# Side-chain replacements in a nanobody against a DUF493 protein

The target is a DUF493 domain-containing protein from Gammaproteobacteria.

Target sequence: MSNDTLLEFPCEFPIKMMGKDTDEFHATARALVEKHTGPLDDTRIQTAQSRNGRFVSITVTVEAVSQQQLDAIYTDVSAHEAVLMAL

Starting nanobody, numbered sequentially: QVQLVESGGGSVQAGGSLRLSCAASGSLSSLLTKAWFRQAPGKGREGVAVIGIRTDYADAVKGRFTISQDNAKNTLYLQMNSLKPEDTAMYYCAALAAYINKYHWQEPELYQYWGQGTQVTVSS

Predicted complex (target, then binder):
Amino acid sequence: MSNDTLLEFPCEFPIKMMGKDTDEFHATARALVEKHTGPLDDTRIQTAQSRNGRFVSITVTVEAVSQQQLDAIYTDVSAHEAVLMAL
Amino acid sequence: QVQLVESGGGSVQAGGSLRLSCAASGSLSSLLTKAWFRQAPGKGREGVAVIGIRTDYADAVKGRFTISQDNAKNTLYLQMNSLKPEDTAMYYCAALAAYINKYHWQEPELYQYWGQGTQVTVSS
Repeated sequence: MSNDTLLEFPCEFPIKMMGKDTDEFHATARALVEKHTGPLDDTRIQTAQSRNGRFVSITVTVEAVSQQQLDAIYTDVSAHEAVLMAL
Repeated sequence: QVQLVESGGGSVQAGGSLRLSCAASGSLSSLLTKAWFRQAPGKGREGVAVIGIRTDYADAVKGRFTISQDNAKNTLYLQMNSLKPEDTAMYYCAALAAYINKYHWQEPELYQYWGQGTQVTVSS
């Protein structure tokens, strides 16, 4: 599911999500990842404005413990209307 | 830059079958979402099938069309069975280096790479 050749767990893994720049998206993106990792420190969350400025990217860096955990995260984030795409 | 090239289009009688192929110039597995779109004359491009985290289909083609990929051959496929005249369209291969949202996969503007298309004509 994720492009995971040669991943060794545990590892630091950046999960990038894109959506509209709203308070709801910022909270949703974090909540979707925390569902699988537990509470994350604010330093693990970075935001950037996407091309055109209409969208924002939110990168949540997790300590991934397994491929199953990463797959579950990507399944959830890609299923939520607020997340246009994830990588 | 990834290049996508479709082939396998042609003319077929209603009820027939065709298999479309899309050859990628780069690694197909690194393009996390792949899809087929089609465009009939006077209409916009419509999503037909997508493969990524999930596989999904437009309602009009469910049960008749199957998307698949062969990473060793770096090729995406669309098997089209029980073809109908309303399937007549230019068919396009599209790809994105991200996992697309399951509710938005039919939006052509979200895809990064496009082929030039292959024509499918289904006669009664």

All structures and binding effects described here are computed, and none has been tested experimentally.

## Arginine 54 to glycine

The binder's Arg54, in CDR2, hydrogen bonds to the side chain and backbone of target Ser78. Once glycine is introduced, the nanobody is predicted to bind more weakly, so the starting design remains the parent sequence. Gly54 makes no stable contact, and the missing hydrogen bonds probably account for the decline.

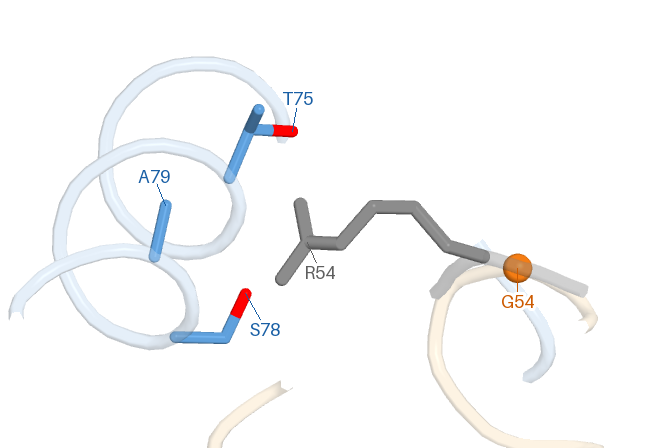
Arginine 54 (gray) to glycine (orange), with target Thr75, Ser78 and Ala79 in blue. The close-ups each come from a single predicted structure, whose polar contacts are dashed; the discussion ignores those that don't recur across predictions.

## Tyrosine 99 to tryptophan

In CDR3, Tyr99 rests against target Tyr74 and shares a backbone hydrogen bond with target Ala86. With tryptophan, the modeled association seems to hold, and the parent sequence stays. Trp99 keeps both interactions and adds packing against Ala86, but the larger ring brings no evident benefit.

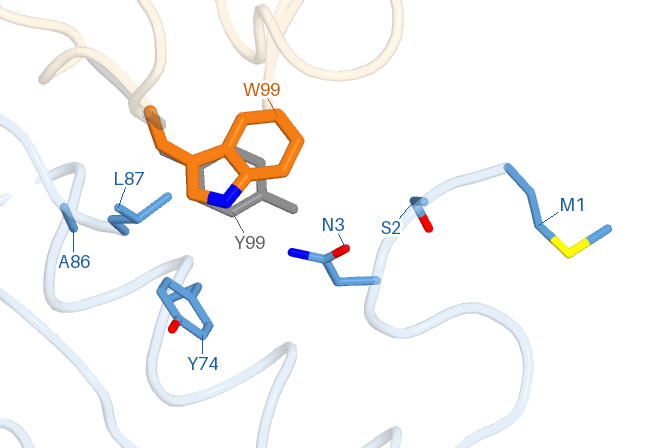
Tyrosine 99 to tryptophan, near target Tyr74, Ala86 and Leu87.

## Alanine 97 to leucine and asparagine 101 to tyrosine

In CDR3, Ala97 grazes target Leu87, while Asn101 hydrogen bonds to the target backbone at Ser78, His80, Val83 and Leu84. The predicted affinity of this variant comes out far behind the parent sequence, and both replacements are dropped. No reliable binding pose emerges. Crowding by either larger side chain is a possible cause.

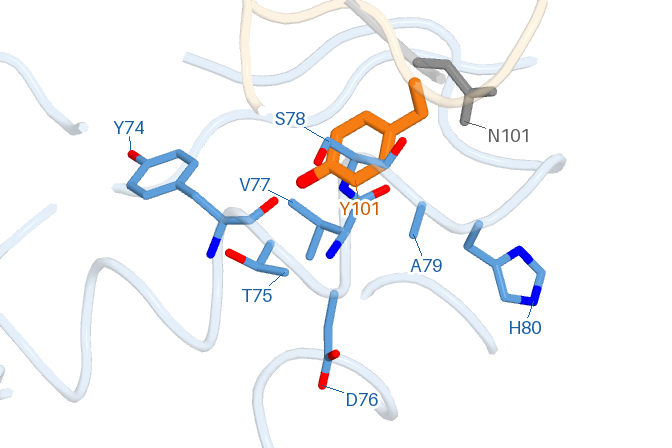
Asparagine 101 to tyrosine, superimposed on the parent's pose, beside target residues Tyr74 through His80.

## Serine 30 to glycine and tyrosine 99 to arginine

Ser30, in CDR1, has no lasting target contact, whereas binder Tyr99 engages target Tyr74 and Ala86. Predicted affinity is diminished relative to the parent sequence, which is kept. Arg99 preserves both interactions and Gly30 adds none, so the contacts do not explain the loss.

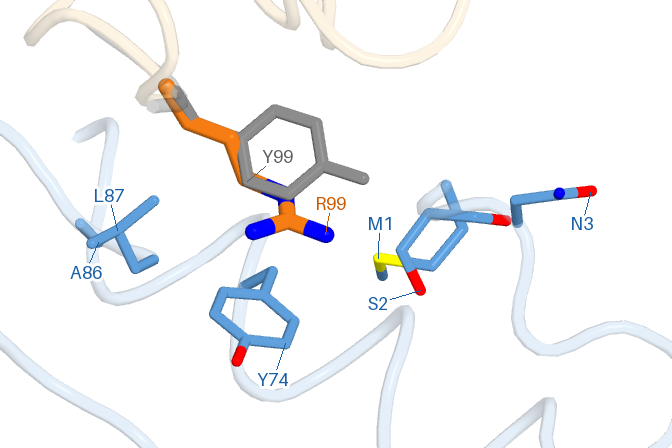
Tyrosine 99 to arginine, near target Tyr74, Ala86 and Leu87.

## Leucine 32 to tyrosine and lysine 102 to leucine

Leu32, in CDR1, lacks a stable partner. Lys102, in CDR3, touches target Ala79 and shares a backbone hydrogen bond with target Ser78. Once both replacements are introduced, predicted binding weakens, and neither is retained.

Leu102 preserves the lysine's contacts and Tyr32 reaches target Asn3 and Leu87. However, binder Arg54 loses its bonds to Ser78 and binder Ala98 leaves Leu87, suggesting that the new packing comes at the expense of existing interactions.

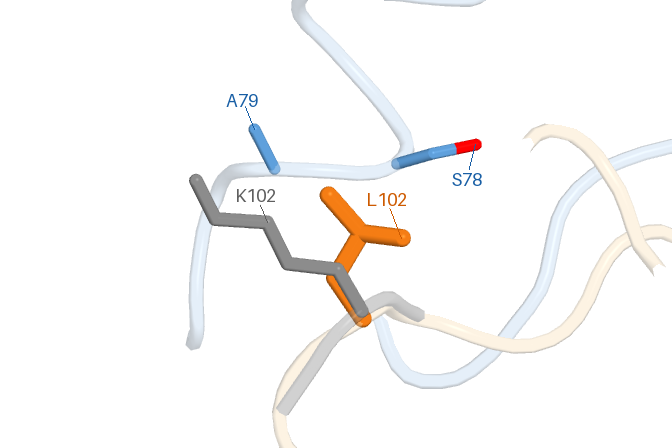
Lysine 102 to leucine, beside target Ser78 and Ala79.

## Isoleucine 53 to valine and leucine 96 to isoleucine

Ile53, in CDR2, lies against target Tyr74, and Leu96, in CDR3, against target Met85. With these replacements, the modeled association seems to deteriorate sharply, and the parent sequence stands. Ile96 still meets Met85, but Val53 shifts to target Ser78, whose backbone loses its bond to binder Arg54. Shape apparently matters even among similar hydrophobic residues, although the two effects cannot be separated here.

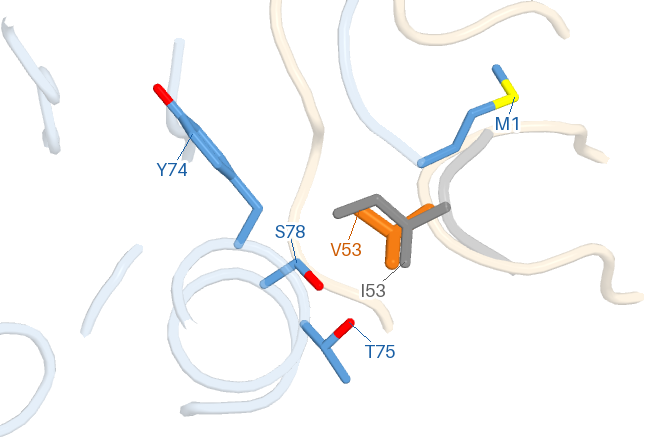
Isoleucine 53 to valine, near target Met1, Tyr74, Thr75 and Ser78.

## Asparagine 101 to alanine

Besides its hydrogen bonds to the target backbone, binder Asn101 packs against target Val83 and Leu84. The predicted affinity of the alanine variant comes out ahead, making it the parent sequence.

Ala101 keeps that packing and the backbone bond to Leu84, and rests on target Ser78, while the other hydrogen bonds at this position disappear. Elsewhere, binder His104 gains a bond to target Glu81, and two packing contacts lapse. Burying an amide requires stripping away its water, and the asparagine's bonds may not repay that cost.

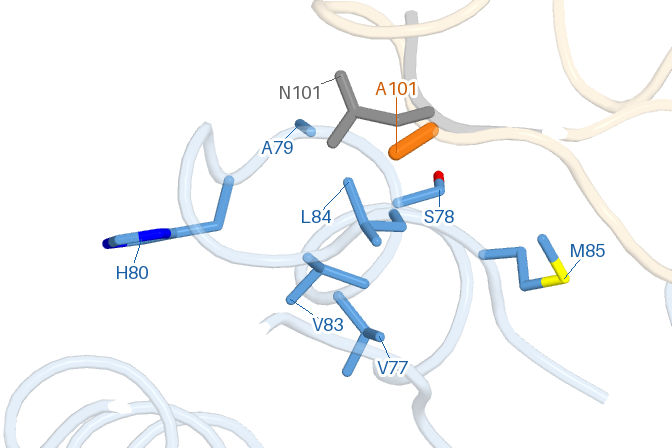
Asparagine 101 to alanine, among target Ser78, His80, Val83 and Leu84.

## Tyrosine 99 to alanine and leucine 110 to methionine

In the new parent sequence, Tyr99 contacts target Met1, Ser2, Tyr74 and Ala86, while Leu110, also in CDR3, covers target Leu84 and Met85. Computed affinity is greatly diminished by the pair, which is discarded. The variant cannot be placed with confidence. Alanine may leave a gap beside Tyr74, though the methionine could also contribute.

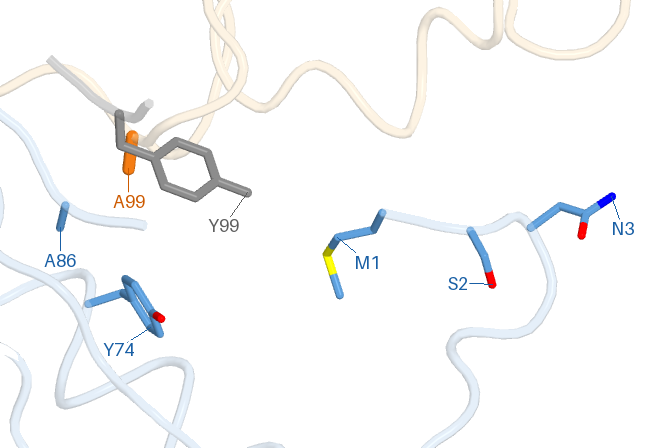
Tyrosine 99 to alanine, near target Met1, Ser2, Tyr74 and Ala86.

## Arginine 54 to valine and tyrosine 103 to threonine

Binder Arg54 bonds to target Ser78 and touches Ala79, while Tyr103, in CDR3, lies over target Ala79 and Glu81. Once both are replaced, the nanobody is expected to bind far more weakly, and the parent sequence is kept. Val54 has no stable contact, Thr103 reaches only Glu81, and some packing on target Met1, Val83 and Met85 is lost. The shorter side chains may loosen the wider interface.

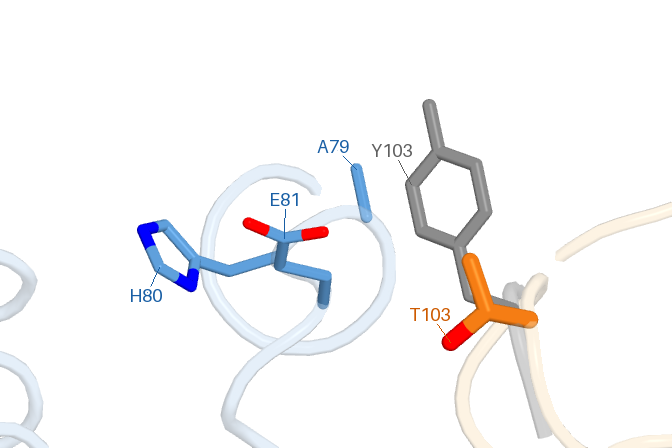
Tyrosine 103 to threonine, beside target Ala79, His80 and Glu81.

## Tyrosine 99 to methionine and leucine 110 to glutamate

Binder Tyr99 spans the target's N-terminus, Tyr74 and Ala86, and binder Leu110 meets target Leu84 and Met85. With methionine and glutamate, the modeled association seems to hold, leaving the parent sequence unchanged. Met99 retains Met1, Tyr74 and the backbone bond to Ala86, while Glu110 touches only Leu84. An aromatic ring therefore appears dispensable at position 99.

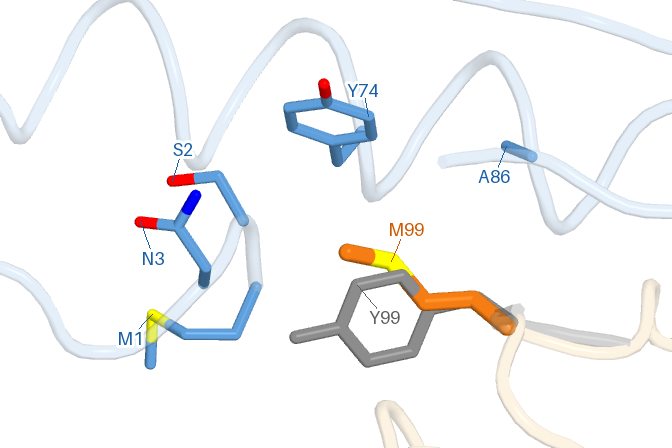
Tyrosine 99 to methionine, near target Met1, Tyr74 and Ala86.

## Isoleucine 53 to valine

This trial replaces only binder Ile53, which now touches target Met1 and Tyr74. The predicted affinity of the valine variant comes out behind the parent sequence, so isoleucine stays. Val53 keeps only Met1, and the smaller side chain may fill the site less completely.

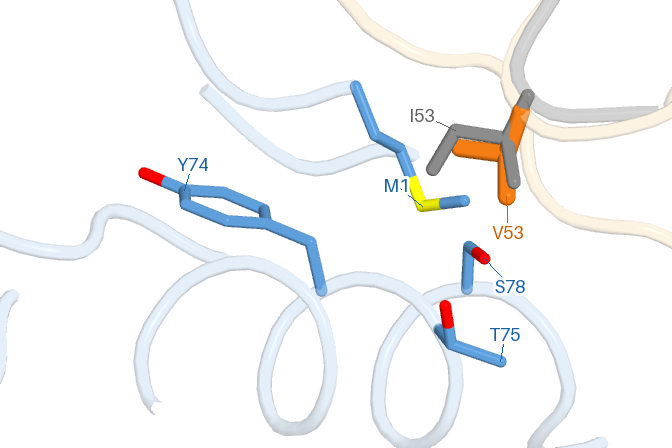
Isoleucine 53 to valine, with target Met1, Tyr74, Thr75 and Ser78.

## Leucine 32 to asparagine

Binder Leu32 only brushes target Leu87. Predicted affinity is retained with asparagine, and the parent sequence stays. Asn32 makes marginal contact with target Asn3 and Leu87, consistent with a peripheral position that tolerates a polar group.

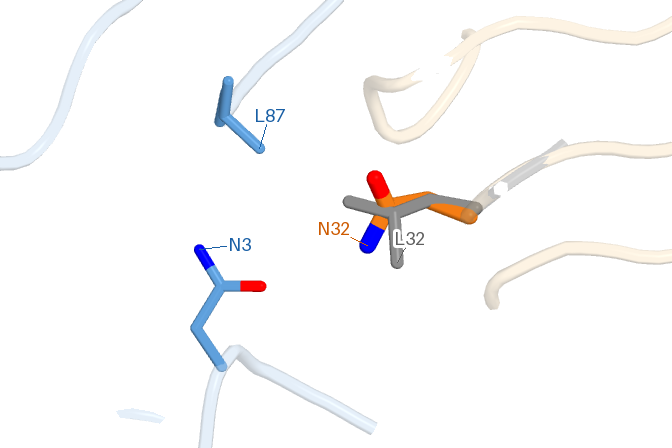
Leucine 32 to asparagine, near target Asn3 and Leu87.

## Alanine 98 to phenylalanine and tyrosine 99 to isoleucine

In CDR3, Ala98 touches only target Met85, while Tyr99 reaches target Met1, Ser2, Tyr74 and Ala86. Once both replacements are introduced, the nanobody is predicted to bind more tightly, and both enter the parent sequence.

Phe98 spreads across target Lys16, Met18, Met85, Ala86 and Leu87. Ile99 gives up the N-terminal contacts but keeps Tyr74 and the backbone bond to Ala86. The new ring plausibly helps by covering a largely nonpolar strand surface, although neither replacement is tested alone.

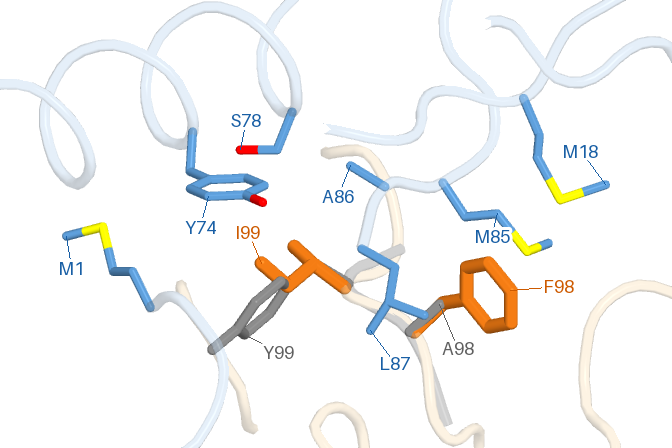
Alanine 98 to phenylalanine and tyrosine 99 to isoleucine, among target Met18, Tyr74, Met85, Ala86 and Leu87.

## Phenylalanine 98 to tyrosine

Binder Phe98 covers target Lys16, Met18 and Met85 through Leu87. With tyrosine, the modeled association seems to hold, and phenylalanine stays. Tyr98 keeps all these partners except Met18, suggesting that the ring does the work and the hydroxyl adds little.

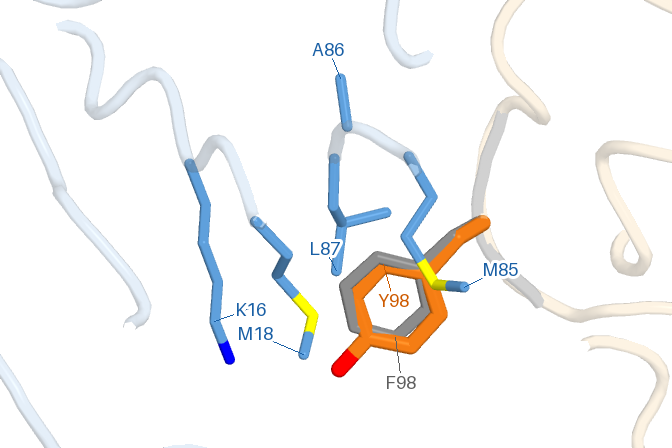
Phenylalanine 98 to tyrosine, with target Lys16, Met18 and Met85 through Leu87.

## Isoleucine 53 to leucine and glutamine 112 to aspartate

Binder Ile53 contacts target Met1 and Tyr74, and Gln112, in CDR3, scarcely reaches target Arg51. The predicted affinity of this variant comes out ahead, and both replacements are carried forward.

Asp112 forms a salt bridge with Arg51. Leu53 keeps only Met1, and binder Arg54 loses packing against target Ser78 and Ala79. The charge pair may outweigh these losses, but its effect is not isolated. Because leucine, like valine, gives up Tyr74, that contact does not appear essential at position 53.

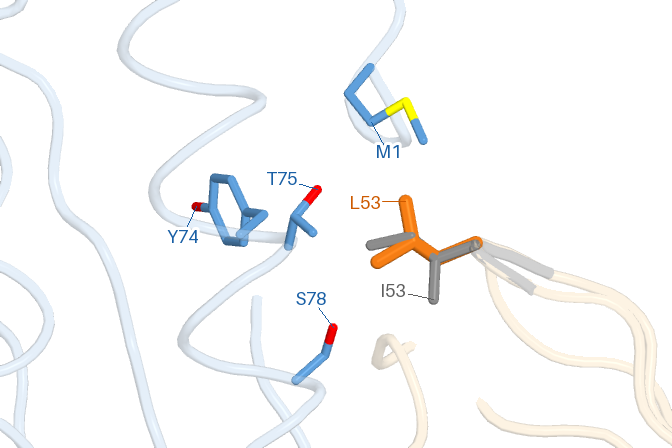
Isoleucine 53 to leucine, near target Met1, Tyr74, Thr75 and Ser78.

## Lysine 102 to glutamine and leucine 110 to valine

Binder Lys102 bonds through its backbone to target Ser78, and binder Leu110 sits against target Phe55, Leu84 and Met85. Predicted affinity is diminished relative to the parent sequence, and neither replacement is kept. Gln102 preserves the backbone bond, whereas Val110 reaches only Leu84. Reduced hydrophobic coverage is a plausible cause, though removing the lysine's charge may also matter.

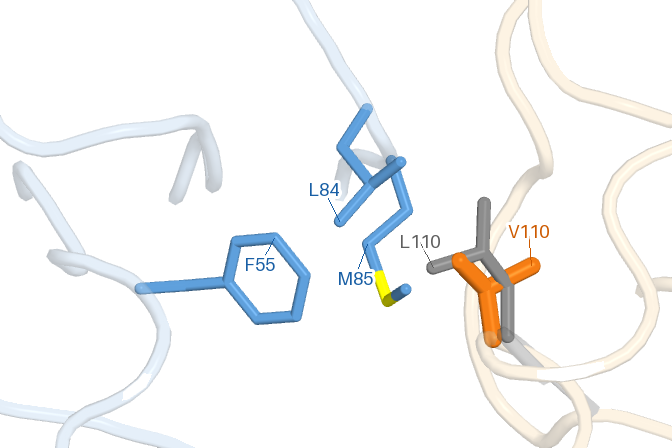
Leucine 110 to valine, beside target Phe55, Leu84 and Met85.

## The resulting design

The best design combines isoleucine 53 to leucine, alanine 98 to phenylalanine, tyrosine 99 to isoleucine, asparagine 101 to alanine and glutamine 112 to aspartate. Its interface is modeled with confidence, and it is predicted to bind far better than the starting nanobody.

Final sequence: QVQLVESGGGSVQAGGSLRLSCAASGSLSSLLTKAWFRQAPGKGREGVAVIGLRTDYADAVKGRFTISQDNAKNTLYLQMNSLKPEDTAMYYCAALAFIIAKYHWQEPELYDYWGQGTQVTVSS

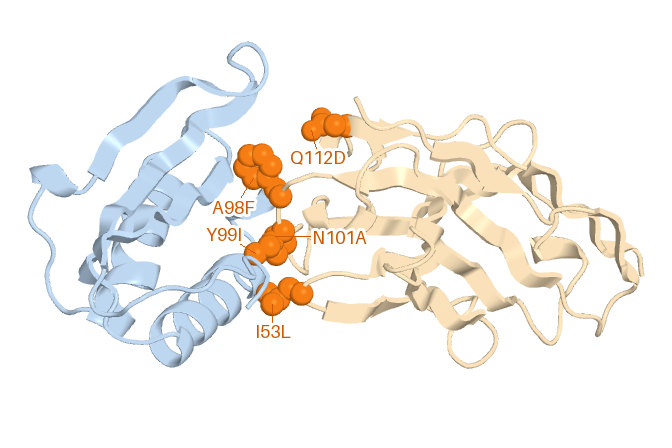
The final complex, with the target pale blue, the binder pale orange and the replaced side chains as orange spheres.

## What the target asks of a binder

The predictions favor a CDR3 whose backbone bonds to target Ala86, Leu84 and Ser78 through binder positions 99, 101 and 102, respectively. Around these bonds, they favor an aromatic ring at 98, a substantial hydrophobic side chain at 99 against target Tyr74, and a small alanine at 101. Binder leucines 96 and 110 cover target Met85, while binder Tyr103 and His104 engage target Glu81 and its neighbors. Polar support comes from binder Arg54, bonding to the target helix at Thr75 and Ser78, and from an aspartate at 112 opposite target Arg51.

The models disfavor glycine at binder position 54 and valine at 53. Evidence from paired replacements, which is less certain, also argues against bulk at 97 and 101, alanine or arginine at 99, and shorter, branched side chains at 54, 103 and 110.